# Binder recognition of a RidA family protein

The target was a RidA family protein with this sequence: MRPAHEPIVPAGRESEYAEWHLAPAVRVGDTVYCSGVLGTRPDGSVPADLSEEVAQAFENLAEVLAAAGLELAHVVDLLTFHRDLATEVPAFMQGRDRYLAAPWPAWTAIGAAQLGGGLPGVRLEIKATAQAPSTPAAPHERNDR

The starting minibinder was: GEVDDVERERTVELSRSGDVSEATVTERIRVNGKVAELEVTTTIDDEERIIKAKGKRKYPKEKLTPAEERAYRKGYYEIAREAYLLARAMAA

Co-folded model of the target and the binder:
């Protein structure tokens, strides 16, 4: 019996899948579940500027979603992890609003003592779930009433 | 706003070999006279049930405005989405 999910492995992430046994994302039908995404640059460095780290995290998420045929607009649920929640959330919200738009996804933000496996300088990790736009709406969700 | 001219030349290459379906979408996109070359290849392996993607982007050397950068980025995500949809259709 085959499993229901399909791993999505963007270029350059093959060792992550083969050696760490984590998929950058998995597709189950019309739903995509992403692994946590950091704001690291392609060379693995973390931007010193928090707003740049936030932007880089959304760019990295967009690239994973694009490999699954999706865009950031398809994100329905965000779970975000912050090293210093109280002081960093305003900058996160500003960066988020450059990348997302209404209708807004569900969102939970949590403070975390260590992120990115302890990589120095990491302040943000994003766990997203996305839904493909071609999924038929349930009949009671029709906009005919 | 500051993006007045967008011209696109898109080509698609499809192939299937055994249980592997592959779509490559290549686009030359001109934004305000400046050309980027974008390419995404999506591979779907029916046997392993793995979706792989590879992207290449060659941006113009001229200084870009933020609006121009966004237009090129949007173009890249559009061809990435198309490459996935084409490979998926071929694998179905």
């Amino acid at each position: 019996m085959r499993p229901a999910h399909e791993p999505i492995v963007p270029a350059g992430r093959e060792s992550e899948y083969a050696e760490w046994h984590l998929a950058p994302a998995v597709r189950v039908g019309d739903t995509v579940y992403c692994s946590g995404v950091l704001g690291t640059r392609p060379d693995g460095s973390v931007p010193a500027d928090l707003s740049e780290e936030v932007a880089q995290a959304f760019e990295n998420l967009a690239e994973v979603l694009a490999a699954a045929g999706l865009e950031l607009a398809h994100v329905v649920d965000l779970l975000t992890f912050h090293r210093d929640l109280a002081t960093e959330v305003p900058a996160f919200m500003q960066g988020r609003d450059r990348y997302l738009a209404a209708p807004w996804p569900a969102w939970t933000a949590i403070g975390a003592a260590q992120l990115g496996g302890g990589l120095p300088g990491v302040r943000l990790e994003i766990k997203a779930t996305a839904q493909a736009p071609s999924t038929p709406a349930a009949p009671h969700e029709r906009n005919d009433r | 706003g500051e993006v007045d001219d967008v011209e696109r030349e898109r080509t698609v290459e499809l192939s299937r070999s055994g249980d592997v379906s592959e779509a490559t979408v290549t686009e030359r996109i001109r934004v305000n006279g400046k050309v980027a070359e974008l390419e995404v290849t999506t591979t779907i392996d029916d046997e392993e049930r793995i979706i792989k993607a590879k992207g290449k982007r060659k941006y113009p050397k001229e200084k870009l405005t933020p609006a121009e950068e966004r237009a090129y980025r949007k173009g890249y995500y559009e061809i990435a989405r198309e490459a996935y949809l084409l490979a998926r259709a071929m694998a179905a």

All structures and binding effects described here were computed, and none was measured.

## I51T/A80V

Scoring of I51T/A80V placed its predicted binding below that of the starting design, which remained the template. In the binder's fourth strand, Ile51 had formed backbone hydrogen bonds with target Pro7 and Val9 while resting against Glu6 and Ile8. Ala80, in the binder helix, had met target Ala66. The mutant could not be placed reliably on the target, and the effects of the two replacements could not be separated.

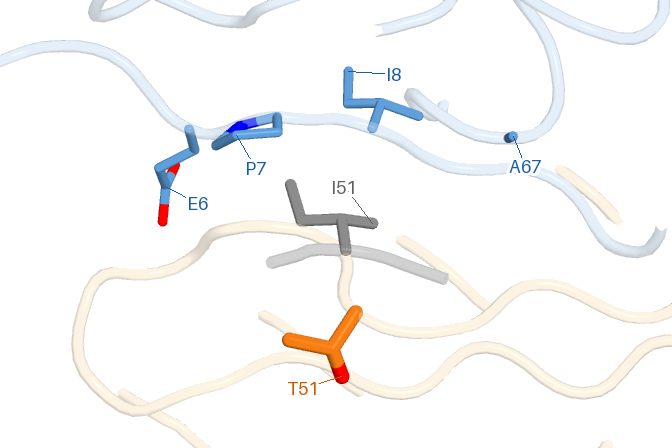
I51T is laid onto the template's pose, with the old side chain gray, the new one orange, and target Glu6, Pro7, Ile8 and Ala67 blue. These views use one predicted model apiece and draw its polar contacts as dashes; the text counts only contacts that most of the models share.

## A53V/Y84V

Compared with the template, A53V/Y84V was predicted to bind far worse. Binder Ala53 had paired its backbone with target Ala11 and touched Ala67. On the binder helix, Tyr84 had hydrogen-bonded to target Arg27 and covered Ala68 and Gly69. No dependable complex emerged, so crowding at position 53 and lost reach at 84 were only possible explanations.

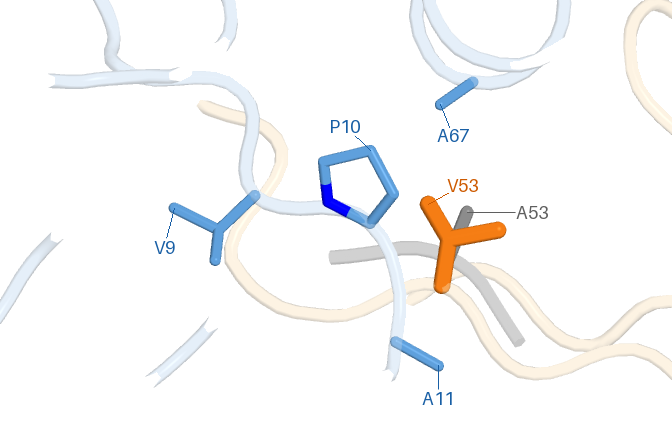
A53V is overlaid on the template's pose beside target Val9, Pro10, Ala11 and Ala67.

## I51K

Introducing I51K brought a large decline in predicted binding. The binder's isoleucine had lain against target Glu6 and Ile8, whereas the lysine mutant had no well-defined binding mode. A long, charged side chain was probably hard to accommodate where the two backbones paired beside a hydrophobic target residue.

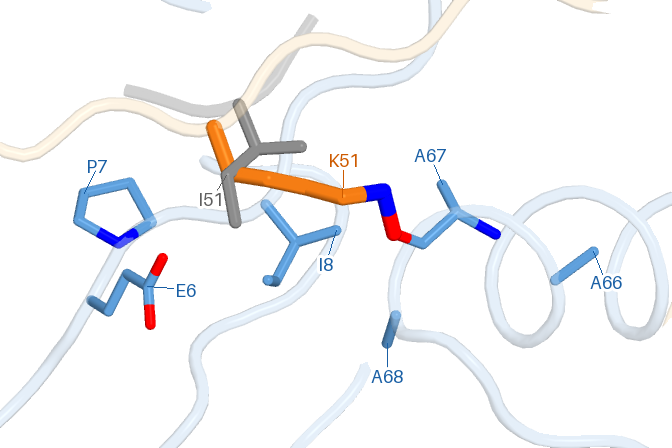
I51K is shown with target Glu6 to Ile8 and Ala66 to Ala68.

## I50V/I51T

The calculation placed I50V/I51T far below the template. Binder Ile50 had only grazed target Pro7, Val9 and Tyr17, next to the closer contacts of binder Ile51. Both replacements removed hydrophobic surface from the pairing strand, but without a trustworthy model of the complex, the cause remained uncertain.

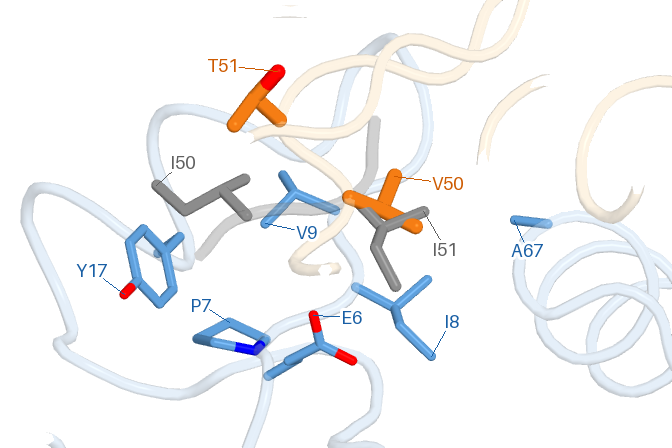
I50V/I51T is superimposed on the template's pose near target Glu6 to Val9, Tyr17 and Ala67.

## R49K/Y84W

The modelled binding of R49K/Y84W was judged worse than the template's. Arg49, on the binder's pairing strand, had touched target Glu6 and the similarly charged Arg2. Lysine preserved the positive charge, while tryptophan at binder position 84 put a larger ring in place of the phenol that had bonded to target Arg27. The mutant's position on the target was unresolved, and neither replacement could be singled out.

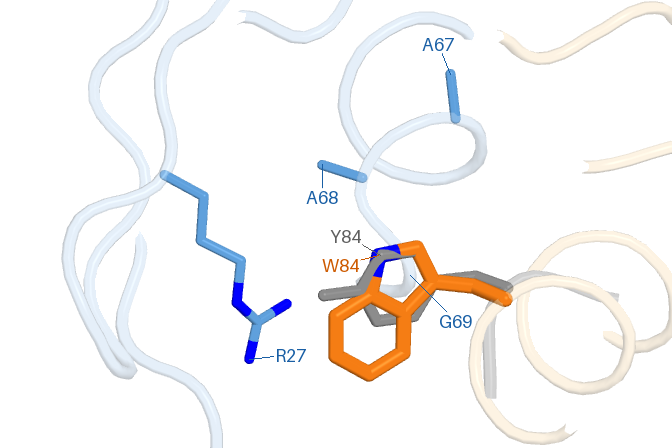
Y84W appears with target Arg27, Ala67, Ala68 and Gly69.

## K52E/Y76T

With K52E/Y76T came a steep fall in predicted binding. Lys52 on the binder strand had made only glancing contact with target Val9, as had Tyr76 on the binder helix with target Glu63. These marginal contacts did not explain so large a loss, and no reliable complex was obtained.

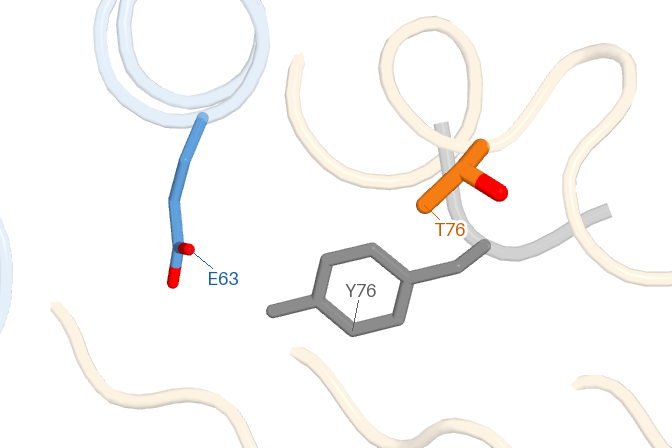
Y76T is laid onto the template's pose opposite target Glu63.

## I44Y/A53S

Scoring put I44Y/A53S above the template in predicted binding, and it became the new template. Ile44, in the binder's third strand, had lacked a persistent contact, but tyrosine reached target Glu6, lying against it and forming a hydrogen bond. Binder Ser53 kept alanine's contacts with target Ala11 and Ala67 and added backbone pairing with Val9.

Elsewhere, binder Ile50 settled against target Pro7, while binder Arg73 lost its salt bridge to target Glu59. The new polar contact and the extended pairing could each have contributed to the gain.

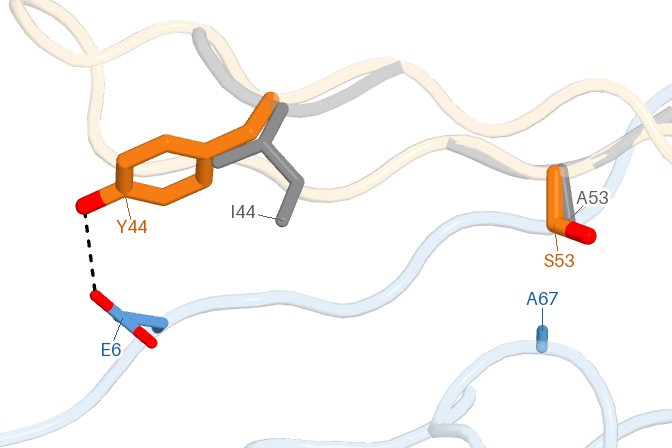
I44Y/A53S is shown with target Glu6 and Ala67.

## Y84I

Against the new template, Y84I was predicted to bind about equally well, and it was not retained. Isoleucine kept contact with target Ala68 but gave up Gly69 and the hydrogen bond to Arg27. That bond was apparently dispensable in this background.

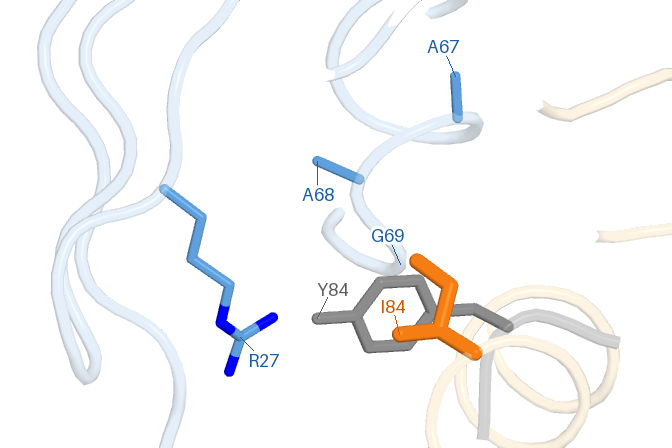
Y84I is seen beside target Arg27 and Ala67 to Gly69.

## R49E

Introducing R49E lowered predicted binding. Glutamate turned the repulsion with target Arg2 into a salt bridge, but sacrificed the arginine's salt bridge to target Glu6 and its hydrogen bond to the target backbone at Pro3. Binder loop residues Asp46 and Glu47 also lost their backbone hydrogen bonds to target Arg2. Correcting one charge pair seemed to cost more in the surrounding network than it returned.

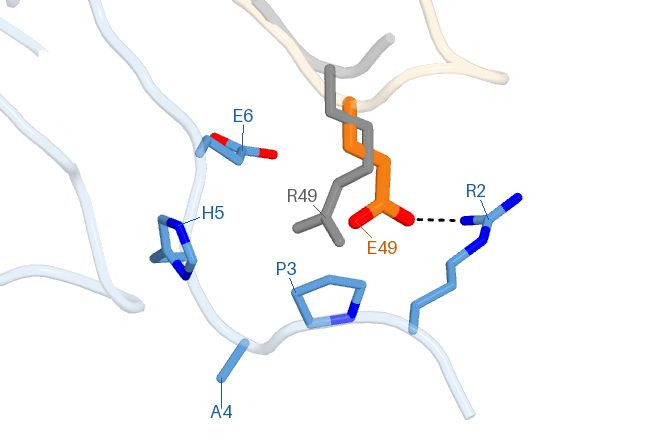
R49E is shown along target Arg2 to Glu6.

## K52W

The calculation placed K52W level with the template, which stayed unchanged. Where the binder's lysine had merely brushed target Val9, tryptophan lay against both Val9 and Glu14. The added contact brought no evident benefit, suggesting that this side of the strand had little to offer a large ring.

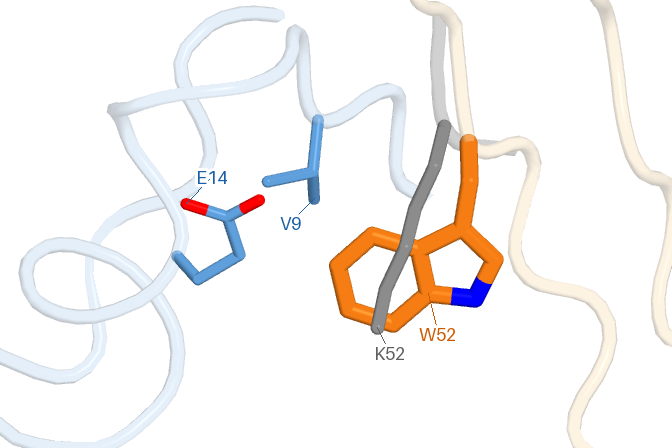
K52W appears beside target Val9 and Glu14.

## E48G/R57M

The computed binding of E48G/R57M was judged far worse than the template's. Arg57, on the binder's fourth strand, had formed a salt bridge with target Glu63, which methionine could not reproduce. Binder Glu48 had scarcely met target Arg2, although glycine could have loosened its loop. The mutant found no convincing placement, and the lost salt bridge was a plausible but unproven cause.

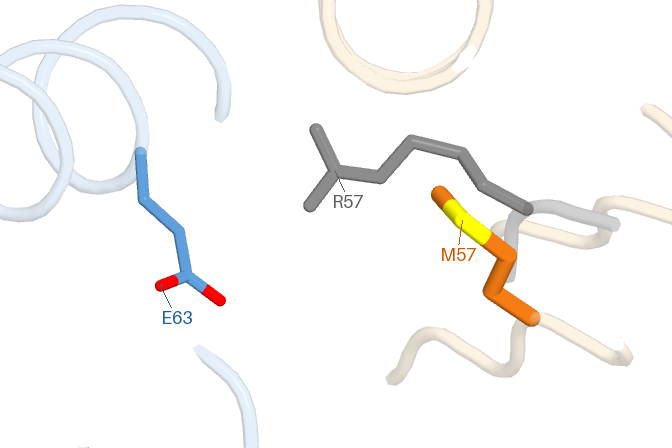
R57M is shown opposite target Glu63.

## I51A

Introducing I51A produced a large improvement in predicted binding, and this mutant became the template. Alanine gave up side-chain contact with target Ile8 but preserved the backbone bonds to Pro7 and Val9. On the binder helix, Arg73 regained its salt bridge to target Glu59, and binder Tyr77 bonded to that glutamate's backbone.

There were losses too: binder Tyr44 no longer hydrogen-bonded to target Glu6, and binder Arg49 and Ser53 drew away from target Glu6 and Ala67, respectively. The smaller side chain may have let strand and helix seat together more favorably.

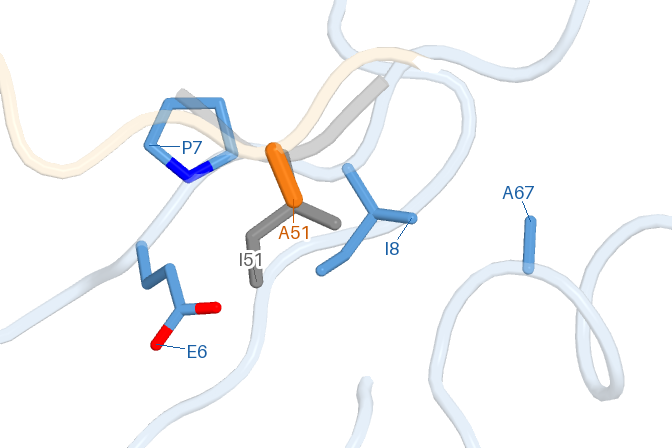
I51A is shown among target Glu6, Pro7, Ile8 and Ala67.

## A51T/K56E

Scoring placed A51T/K56E below the template in predicted binding. Threonine kept the backbone pairing and restored contact with target Ile8, while binder position 56 had no lasting contact before or after. Among other gains, binder Tyr76 bonded to target Glu63, but binder Asp46 and Arg49 lost interactions with target Arg2, and the latter also lost its bond to target Ala4. Renewed bulk at position 51 may have shifted the strand, although an effect of the charge reversal could not be excluded.

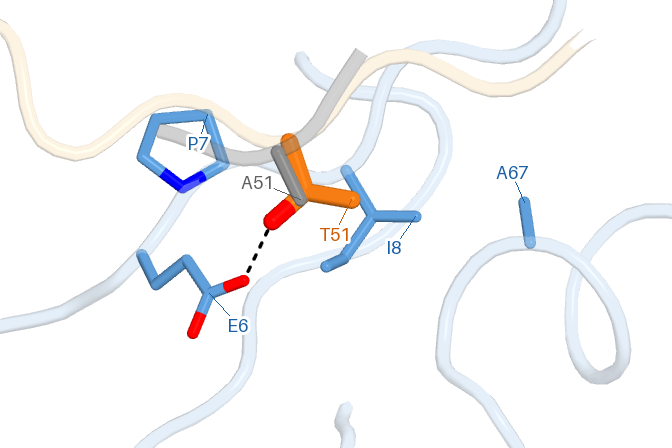
A51T appears with target Glu6, Pro7, Ile8 and Ala67.

## R81L/A89Y

Set against the template, R81L/A89Y was predicted to bind far worse. Arg81 on the binder helix had hydrogen-bonded to the target backbone at Ala66 and Gly69 and lain across Gly69 and Leu70. Binder Ala89 had made no consistent contact. Leucine lacked arginine's reach and side-chain donors, but no credible complex was obtained, and the added tyrosine might also have mattered.

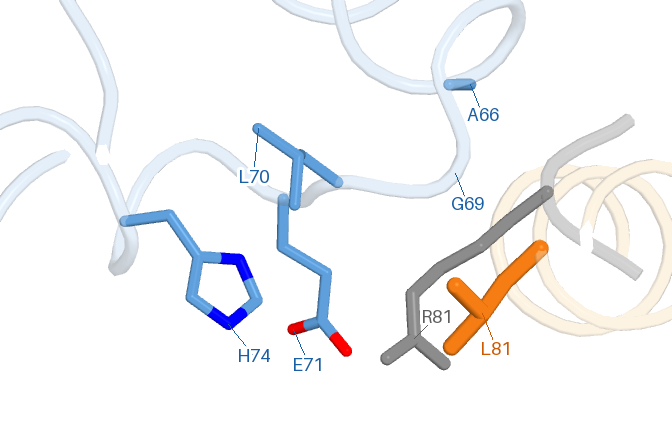
R81L is shown with target Ala66, Gly69, Leu70, Glu71 and His74.

## K52L

Introducing K52L gave no clear shift in predicted binding, and the template was kept. Leucine rested on target Val9 more fully than lysine had. Binder Ala51 and Arg81 gained contact with target Ile8 and Glu71, respectively, while binder Arg49 eased off target Arg2 and binder Arg88 approached the like charge of target Arg27. As with tryptophan, extra hydrophobic contact here was not enough.

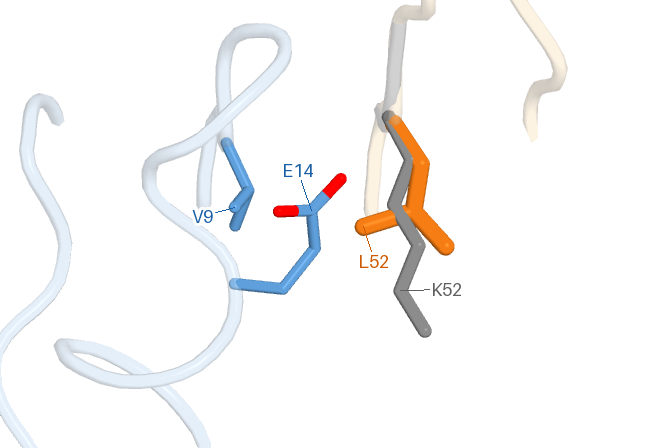
K52L is seen next to target Val9 and Glu14.

## R81H

The calculation put R81H far below the template. Histidine still bonded to the backbone of target Gly69, but the contacts with Ala66 and Leu70 disappeared. Binder Arg73 and Tyr77 lost part of their hold on target Glu59, and binder Ile50 left target Val9. Renewed contacts with target Glu6 and Ala67 did not compensate. This single replacement suggested that arginine's length and charge helped position the whole helix.

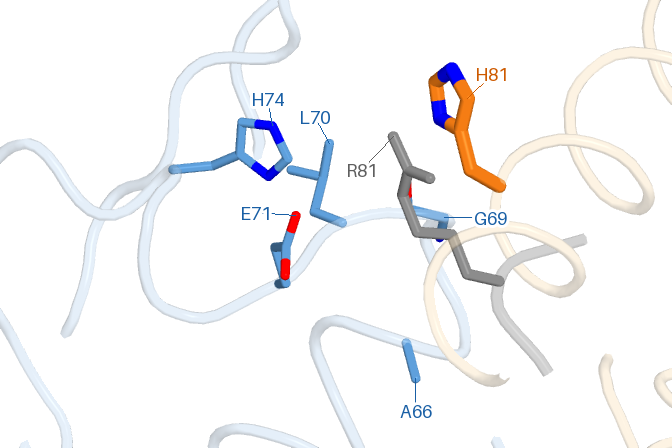
R81H appears with target Ala66, Gly69 to Glu71, and His74.

## R49N/K52I

The predicted binding of R49N/K52I was judged better than the template's, and both replacements were kept. Binder Asn49 exchanged the repulsion with target Arg2 for a hydrogen bond, bonded to the target backbone at Pro3 and His5, and touched Glu6. Binder Ile52 leaned on target Val9 as binder Ile50 withdrew from it. Binder Tyr44 gained a hydrogen bond to target Arg2, and binder Ser53 and Arg81 met target Pro10 and Glu71, respectively.

A neutral amide, able to donate and accept hydrogen bonds, plausibly suited a segment bearing both charges. The level results for K52W and K52L pointed toward Asn49, but neither new replacement was tested alone.

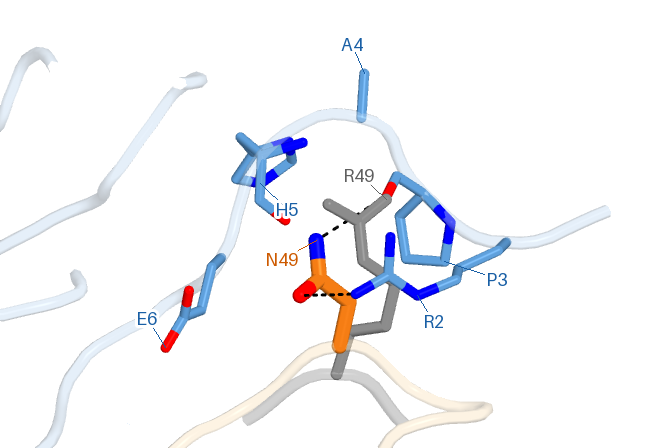
R49N is shown along target Arg2, Pro3, Ala4, His5 and Glu6.

## I44Y/R49N/I51A/K52I/A53S

The best design overall carried these replacements, had a confidently modelled interface, and was predicted to bind far better than the starting design.

Its sequence was: GEVDDVERERTVELSRSGDVSEATVTERIRVNGKVAELEVTTTYDDEENIAISKGKRKYPKEKLTPAEERAYRKGYYEIAREAYLLARAMAA

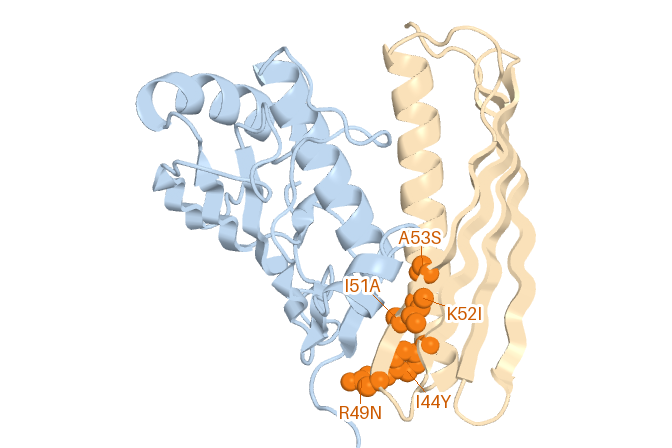
The final complex shows the target in pale blue and the binder in pale orange, with side chains that differ from the start as orange spheres.

## What the predictions favored

The predictions favored a binder strand paired, through the backbone of positions 51 and 53, with target Pro7, Val9 and Ala11. Alanine at binder position 51 gave the clearest gain. Lysine there was strongly disfavored, and every mutant containing Thr51 fell behind, although each carried another replacement. Small residues also served at 53, while hydrophobic residues at 52 were tolerated without a demonstrated benefit of their own.

Near target Arg2 and Glu6, the preferred designs used neutral hydrogen-bonding side chains, binder Tyr44 and Asn49, each introduced with a partner. Simply reversing the charge at binder position 49 was unfavorable.

Along the target helix, the best model retained salt bridges from binder Arg57 to target Glu63 and from binder Arg73 to target Glu59, with binder Tyr77 also bonding to Glu59 and binder Ala80 against target Ala66. The predictions favored keeping the long Arg81 of the binder over the target loop at Gly69, as both mutants with shorter side chains there fared far worse. Binder position 84 accepted tyrosine or isoleucine. Overall, predicted binding seemed to depend more on seating strand and helix together than on enlarging any one side-chain contact.